Biochemist: The target is a hemerythrin-like domain-containing protein from a hydrothermal vent metagenome.

Target sequence: MGFRLDSKFLTGVSWQDRQHRDVMRNITDLFVAIENGDGSEEMLKLLAFLDEYVVVHFHEEEKVMNICHYPPELAHDHMHDHTAFIIVLSQYRVELELDNSIEQIKIIGLSLRDWLEEHMMRMDKKLGVFLTEMAVA

Starting minibinder: SSAEELKEKISSLKVSDNPAERAAQLHEIIEGIKEIGGADEELKELLTEKFPEEGKEILDALEKYGDDDEFEKLLPKVFVAIILQ

Predicted starting complex, target first:
């Protein structure tokens, strides 16, 4: 049985929702591991997944925004979020090099989860609504 | 020539299973057609081979409107239809 994404995060665009499901599954695996007394391996897996996610998912969204003429102010805000996340990932890697305790792993995990959920609800959903509305117009 | 380069690009294209990338591939081809000023019969055949439904829709619209405002309004709707697959 696959991971089910909470409906409040659904955009209605299947490839976005699939990718969002994948990231939330990795986050869930991290917190399960933390509850079992360790999350070091799962944090490394999450960070590796997010490196690929920013290359694939962000790039796909930016291509779509361009070819579908997403309003420039909305595209700017969305791309700004993407850039900010890339910076945040780099900072967390440094912090984990300095402190890889289970407490630090949990703190960073919560921050990543919160950022990704907020981005999906604010930015990705707006793009999904735009695409869906364009299809019926 | 630019037309021959575009034909080679289309002929060798592996159409992506990823909807967003597939739409981007088609977008690049359409920009190429606009740059060379149209599509001869060979190019039309290559496009419809790779994009049977979308290629036909775009070529029909290009014949009907030319590269004008009505054609430009149609393009995002075609791309969105692919993206939402």
């Amino acid at each position: 049985m696959g991971f089910r994404l909470d409906s409040k995060f659904l955009t209605g665009v299947s490839w976005q929702d699939r990718q969002h499901r994948d990231v939330m599954r990795n986050i869930t695996d991290l917190f399960v591991a933390i509850e079992n007394g360790d999350g070091s391996e799962e944090m490394l897996k999450l960070l590796a997944f997010l490196d690929e996610y920013v290359v694939v998912h962000f790039h796909e969204e930016e291509k779509v925004m361009n070819i579908c003429h997403y309003p420039p102010e909305l595209a700017h805000d969305h791309m700004h979020d993407h850039t900010a996340f890339i910076i945040v990932l780099s900072q967390y890697r440094v912090e984990l090099e300095l402190d890889n305790s289970i407490e630090q792993i949990k703190i960073i995990g919560l921050s990543l989860r919160d950022w990704l959920e907020e981005h999906m609800m604010r930015m990705d959903k707006k793009l999904g609504v735009f695409l869906t509305e364009m299809a019926v117009a | 020539s630019s037309a021959e380069e575009l034909k080679e690009k289309i002929s060798s294209l592996k159409v992506s299973d990823n909807p967003a990338e597939r739409a981007a591939q088609l977008h690049e081809i359409i920009e190429g057609i606009k740059e060379i000023g149209g599509a001869d019969e060979e190019l039309k055949e290559l496009l419809t081979e790779k994009f049977p439904e979308e290629g036909k829709e775009i070529l029909d619209a290009l014949e009907k409107y030319g590269d004008d405002d009505e054609f430009e309004k149609l393009l995002p709707k075609v791309f969105v239809a692919i993206i939402l697959q």

All the complexes are computer models, so structures and binding outcomes alike are predicted rather than measured.

Binder residue A23, in helix 2, only grazes target I67. Is A23→M predicted to improve on the starting design?

Structural biologist: No, they are roughly equal, so the parent stays. Methionine reaches target V64 and I67, but binder I83 loses its backbone hydrogen bond to target W15, possibly cancelling the gain.

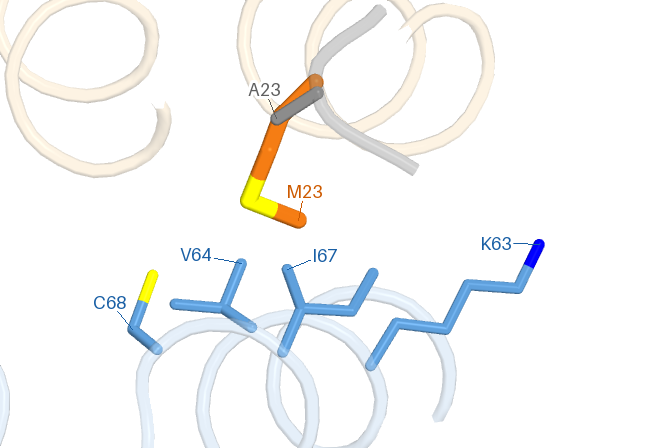
A23→M beside target K63, V64, I67 and C68, with the old side chain gray, the new one orange and target residues blue. In every panel, a dashed line is a polar contact in that particular model; the description keeps to bonds found in a majority of the models.

Biochemist: A20 rests against target W15 and E60, while K77 and Q85 hydrogen-bond to target A137 and S14, respectively. How does A20→D + K77→R + Q85→L alter predicted recognition?

Structural biologist: It worsens sharply, leaving no reliable binding mode. Aspartate may be repelled by target E60, though any of these mutations could contribute.

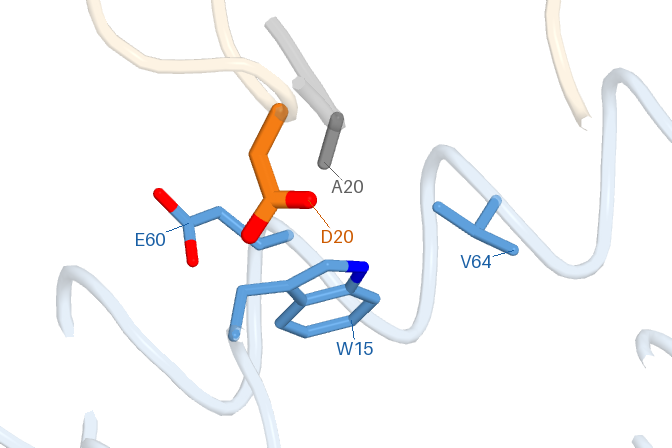
A20→D near target W15, E60 and V64, with the variant laid onto the parent's pose.

Biochemist: N18 hydrogen-bonds to target E60, P19 brushes target W15, and P76 touches target M134. Should N18→T + P19→W + P76→W go into affinity maturation?

Structural biologist: No, it is predicted to undermine binding badly, and the docking becomes uncertain. Swapping prolines for bulky tryptophans could disturb both backbone shape and fit.

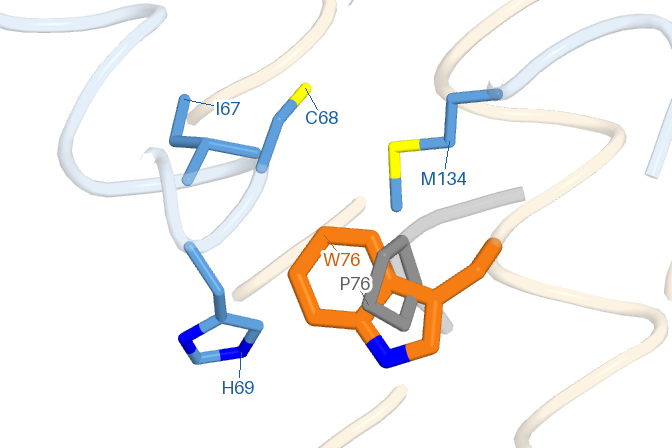
P76→W near target I67, C68, H69 and M134.

Biochemist: In helix 5, P76 meets target M134, K77 bonds to the target's A137 backbone, and I83 nestles against target W15, V64 and I67. Would ordering P76→W + K77→M + I83→H give me a better binder?

Structural biologist: No, a far worse one is expected, with no dependable pose. Histidine may be too polar for that greasy patch, but its effect is not isolated.

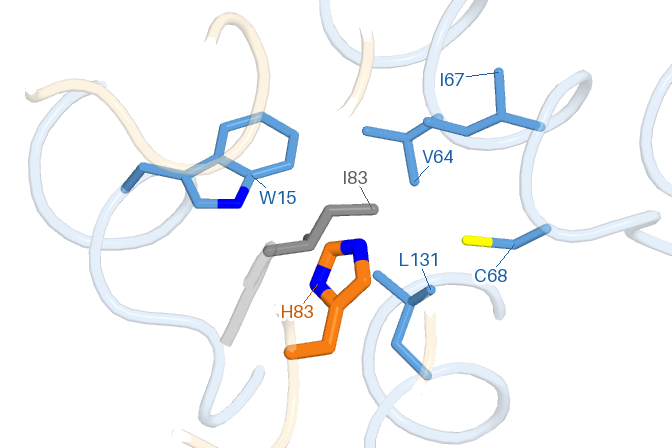
I83→H among target W15, V64, I67, C68 and L131, with the variant laid onto the parent's pose.

Biochemist: A23→S + P76→L + I83→K changes the residues beside target I67, M134 and the W15 patch. Is it a predicted improvement?

Structural biologist: No, a large step backward, without a convincing complex. Burying lysine's charge among hydrophobic residues is a plausible cause, though the other mutations may matter too.

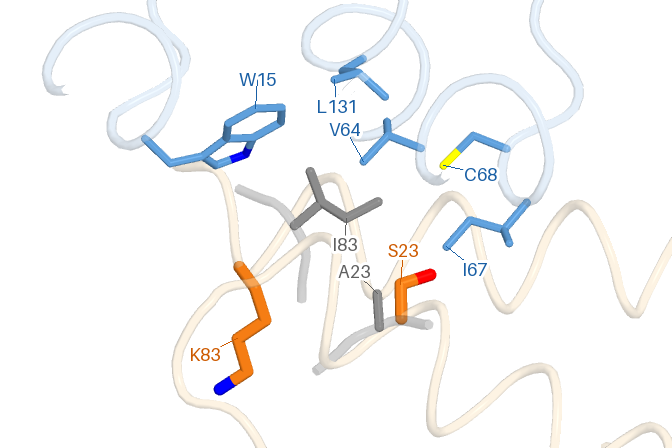
I83→K and A23→S near target W15, V64, I67, C68 and L131, with the variant laid onto the parent's pose.

Biochemist: A20 offers only a methyl group to target W15 and E60. How does A20→V alter recognition in the model?

Structural biologist: Recognition improves, and this becomes the parent. Valine keeps those contacts and adds target V64, probably filling space that alanine leaves empty. That seems to outweigh losing binder K77's hydrogen bond to target A137.

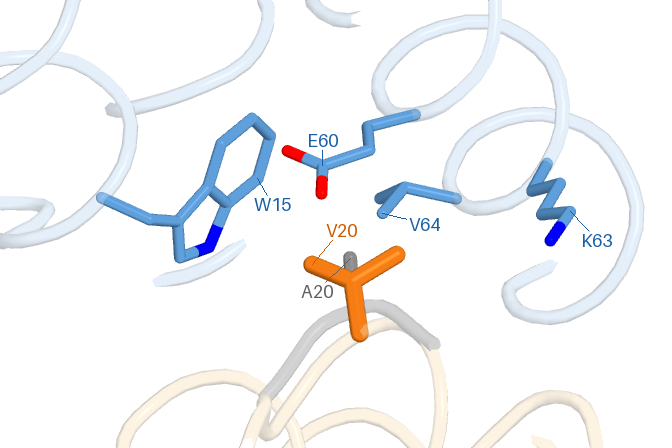
A20→V beside target W15, E60, K63 and V64.

Biochemist: E28, in helix 2, makes no lasting contact with the target. Should E28→D go into affinity maturation?

Structural biologist: It is optional, since predicted binding seems unaffected, and the parent stays. Aspartate keeps the charge and likewise remains off the interface.

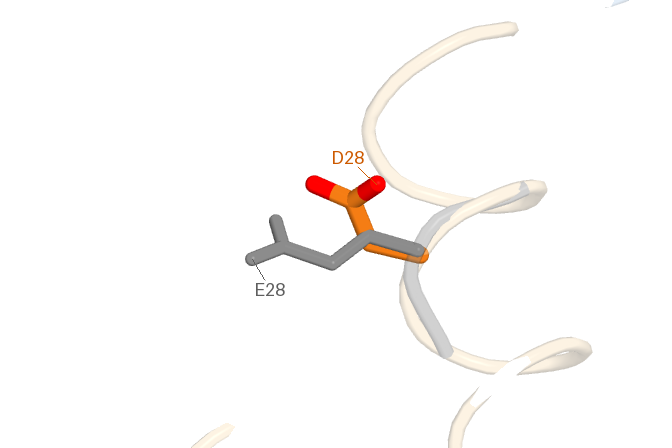
E28→D, with no target residue close enough to draw.

Biochemist: In this parent, P76 lies against target C68, H69 and M134. Would ordering P76→I give me a better binder?

Structural biologist: Yes, a better one is predicted, and it becomes the parent. Isoleucine touches the same residues, and binder K77 regains its bond to target A137. The branched hydrophobic side chain may fit more snugly, or removing proline may let the helix settle.

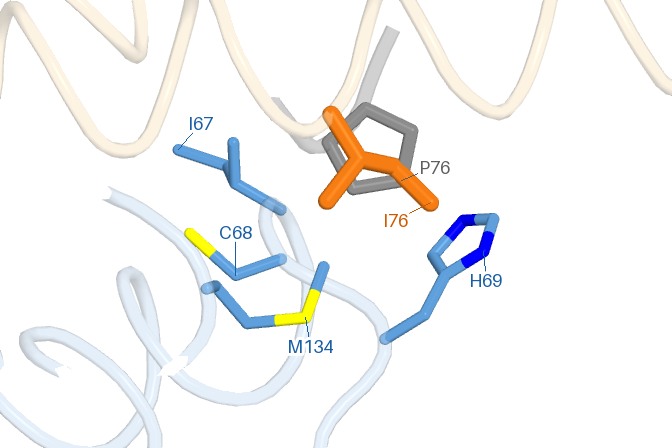
P76→I beside target I67, C68, H69 and M134.

Biochemist: I83 contacts target W15 and V64, and its backbone hydrogen-bonds to that tryptophan. Is I83→L predicted to beat the parent?

Structural biologist: No, it is roughly equal, so isoleucine stays. Leucine keeps the bond and target V64 but loses packing against W15, while binder V80 slips off target C68. Similar size and greasiness probably make the swap tolerable.

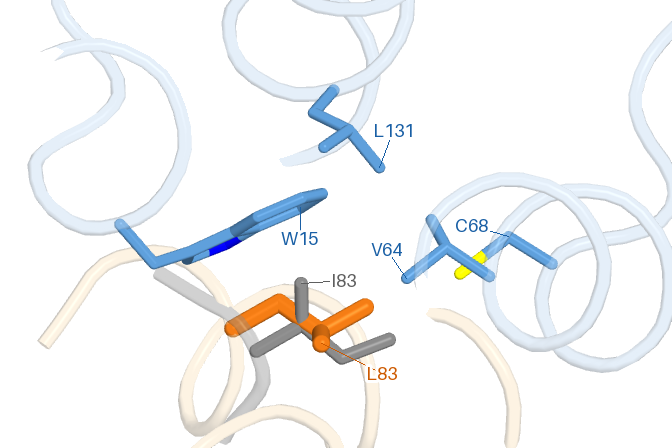
I83→L among target W15, V64, C68 and L131.

Biochemist: L84 sits against target V13, L131 and T132. How does L84→Q alter predicted recognition?

Structural biologist: It worsens greatly. Glutamine only skims those residues and target S14 and A135. Binder V80 also loses target M134, and I83 loses its backbone bond. In this setting, the amide apparently gives up hydrophobic packing without finding hydrogen-bond partners.

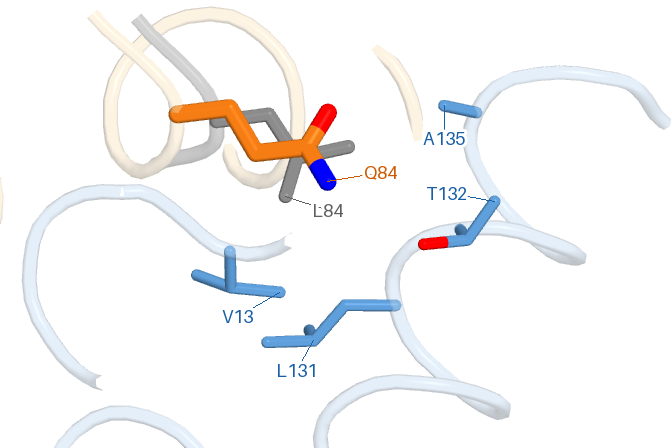
L84→Q near target V13, L131, T132 and A135.

Biochemist: V20 now fits among target W15, E60, K63 and V64. Should V20→E go into affinity maturation?

Structural biologist: No, it is expected to damage binding severely, and no trustworthy pose emerges. A carboxylate is probably unwelcome beside target E60 and the hydrophobic residues, despite the nearby lysine. That also fits the earlier aspartate variant.

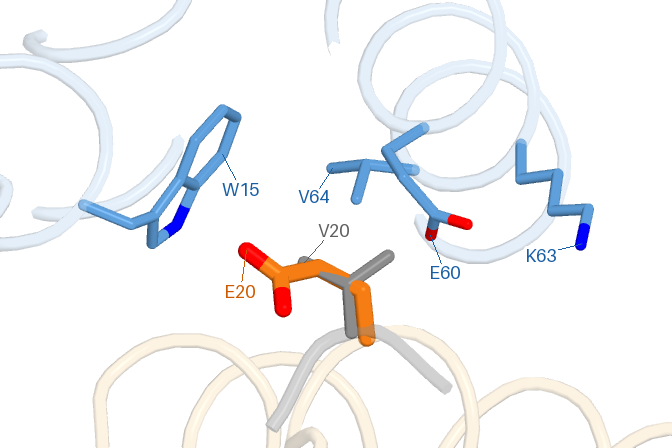
V20→E near target W15, E60, K63 and V64.

Biochemist: A23 and E72 lightly touch target I67 and H69, respectively, while V80 sits among target C68, L131, M134 and A135. Would ordering A23→E + E72→Y + V80→N give me a better binder?

Structural biologist: No, a much worse one is predicted, with its placement unresolved. Polar groups at 23 and 80 would face hydrophobic surfaces, which could explain it, but no mutation is tested separately here.

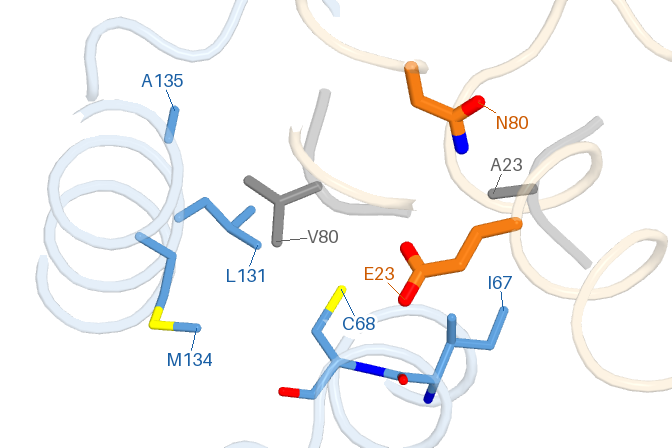
V80→N and A23→E near target I67, C68, L131, M134 and A135, with the variant laid onto the parent's pose.

Biochemist: V20 occupies the site by target W15, whereas K44 and L47, in helix 3, have no persistent target contacts. Is V20→A + K44→I + L47→F a predicted improvement?

Structural biologist: No, a big step backward. Alanine retains only target E60, and binder I76 and V80 both lose target C68. The helix 3 residues stay off the interface, so any effect from them is presumably indirect.

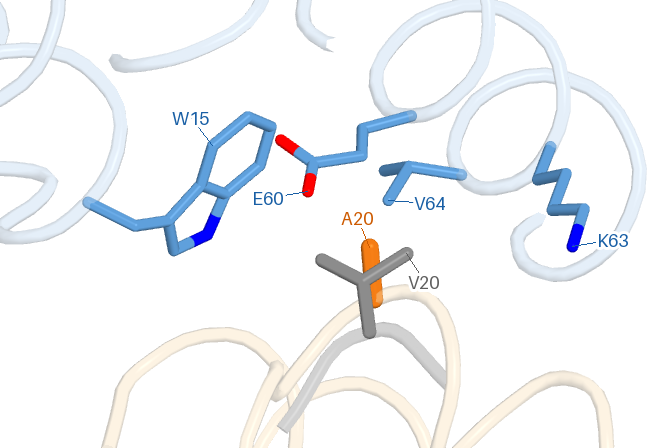
V20→A beside target W15, E60, K63 and V64.

Biochemist: V80 is surrounded by target C68, L131, M134 and A135. How does V80→M alter modelled recognition?

Structural biologist: Recognition worsens. Methionine reaches target F130 but gives up L131, suggesting that a compact side chain suits this hollow better than a long one.

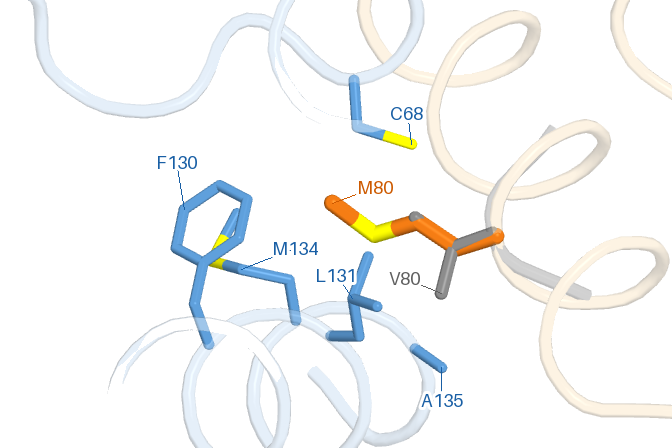
V80→M among target C68, F130, L131, M134 and A135.

Biochemist: Should V20→A alone, trimming the side chain between target W15, E60, K63 and V64, go into affinity maturation?

Structural biologist: No, it seems to weaken predicted binding. Alanine keeps target W15 and E60 but cannot reach K63 or V64, supporting the idea that valine fills a gap. The drop is smaller than with the helix 3 mutations included, so those probably add harm.

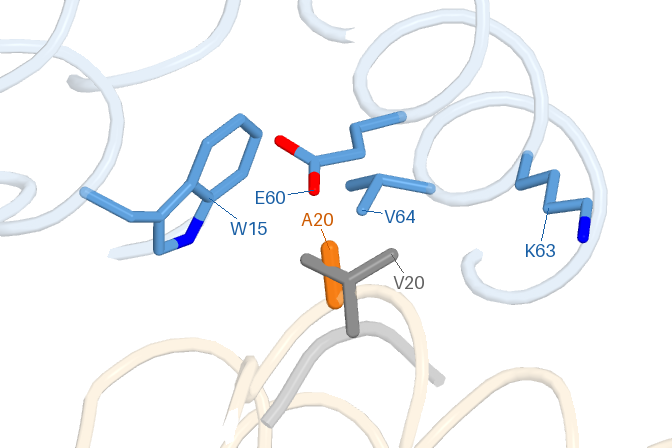
V20→A alone, near target W15, E60, K63 and V64.

Biochemist: V20 and V80 fill the sites by target W15 and L131, while loop residue A39 has no stable target contact. Would ordering V20→A + A39→G + V80→F give me a better binder?

Structural biologist: No, a far worse one is expected. Alanine again loses target K63 and V64, and glycine stays off the interface. Phenylalanine keeps valine's partners and adds target F130, while binder P19 and I83 gain target W15 and L131, respectively. The contacts alone do not explain so large a drop.

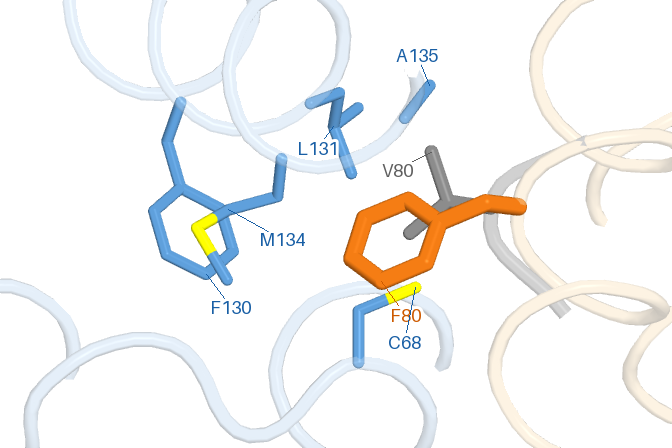
V80→F among target C68, F130, L131, M134 and A135.

Biochemist: I76 touches target C68, H69 and M134, F79 leans on target I67, and V80 adjoins target L131 and A135. Is I76→T + F79→L + V80→F predicted to improve on the parent?

Structural biologist: No, it is far worse, with no credible docking. Reshaping these neighbors together may spoil the hydrophobic face of helix 5, though the blame cannot be divided.

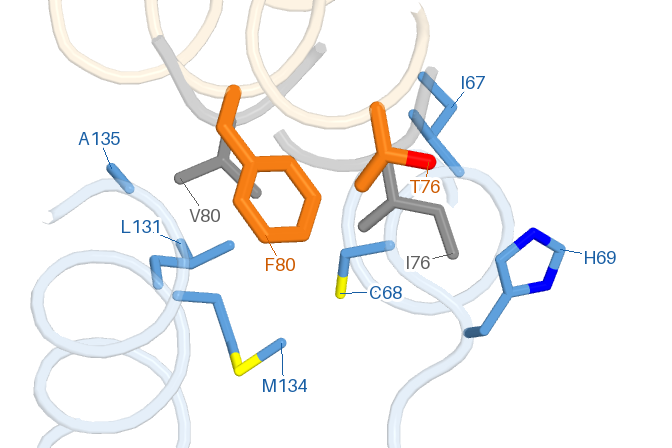
V80→F and I76→T near target I67, C68, H69, L131, M134 and A135.

Biochemist: A23 grazes target I67, I83 meets target W15 and V64, and L84 contacts target V13, L131 and T132. How does A23→M + I83→L + L84→Q alter predicted recognition?

Structural biologist: Recognition improves, making this the parent. M23 covers target V64 and I67, and L83 rests against target W15 and V64, with a backbone-to-backbone bond to W15. Q84 touches target V13 and hydrogen-bonds to the target's G12 backbone and S14. Binder K77 gains target A135, although I76 loses target H69 and V80 loses target C68 and M134.

Individually, A23→M and I83→L are about neutral and L84→Q is very harmful in the predictions, so the gain appears cooperative. The other mutations may position glutamine where its amide finds partners.

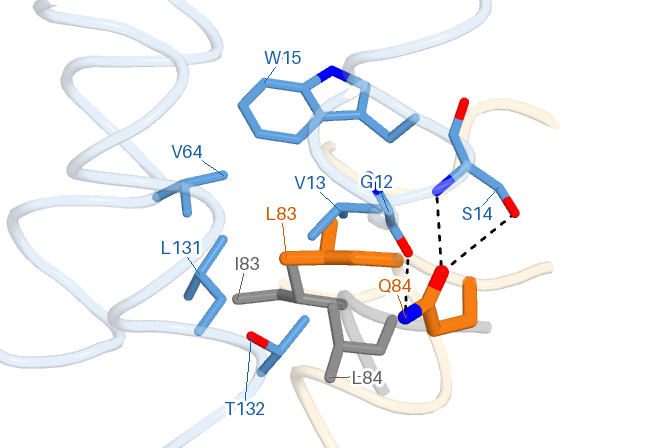
I83→L and L84→Q near target G12, V13, S14, W15, V64, L131 and T132.

Biochemist: V20 still contacts target W15, E60, K63 and V64. Should V20→M go into affinity maturation?

Structural biologist: No, it is predicted to undermine binding heavily. Methionine loses target V64, and binder E21 loses its salt bridge to target K63. The longer chain probably fits poorly and nudges its neighbor away.

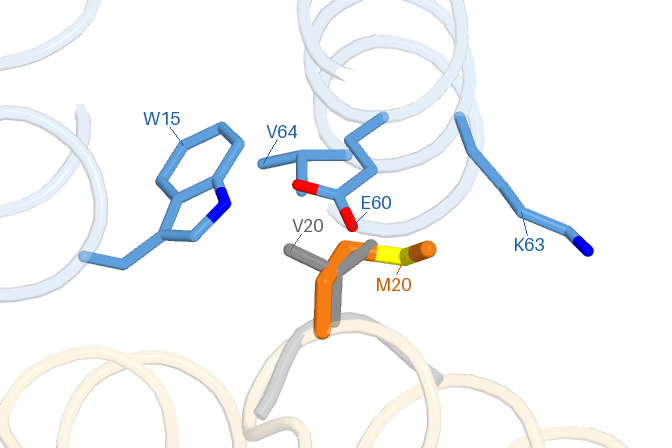
V20→M beside target W15, E60, K63 and V64.

Biochemist: Which design is best overall, and what does this target want?

Structural biologist: The best carries A20→V + A23→M + P76→I + I83→L + L84→Q. It is predicted to be far better than the start, with a confidently modelled interface.

Final sequence: SSAEELKEKISSLKVSDNPVERMAQLHEIIEGIKEIGGADEELKELLTEKFPEEGKEILDALEKYGDDDEFEKLLIKVFVAILQQ

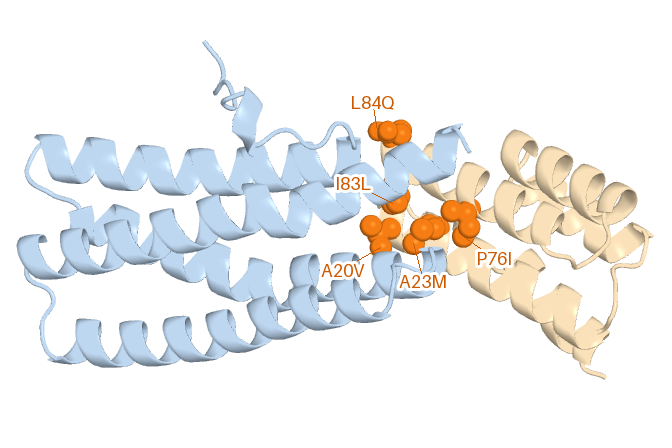
The final complex, with the target pale blue, the binder pale orange and side chains that differ from the start as orange spheres.

Structural biologist: The predictions favor closely fitted hydrophobic side chains on binder helices 2 and 5. Position 20 prefers valine against target W15 and V64, with alanine apparently too small and methionine too long. Position 76 prefers isoleucine to proline beside target C68 and M134, and position 80 favors compact valine by target L131 and A135. Position 83 accepts isoleucine or leucine, while M23, H27 and F79 cover target I67.

Polar contacts border that surface: binder N18 to target E60, E21 to target K63, and K77 to the target's A137 backbone. Glutamine at 84 is favored against the target's G12 to S14 stretch when accompanied by M23 and L83; without them, leucine fares much better.

The predictions argue against acidic or long side chains at 20 and extra bulk at 80. Polar residues at 80 or 83 and tryptophan at 76 also look risky, though that evidence comes only from combined mutations.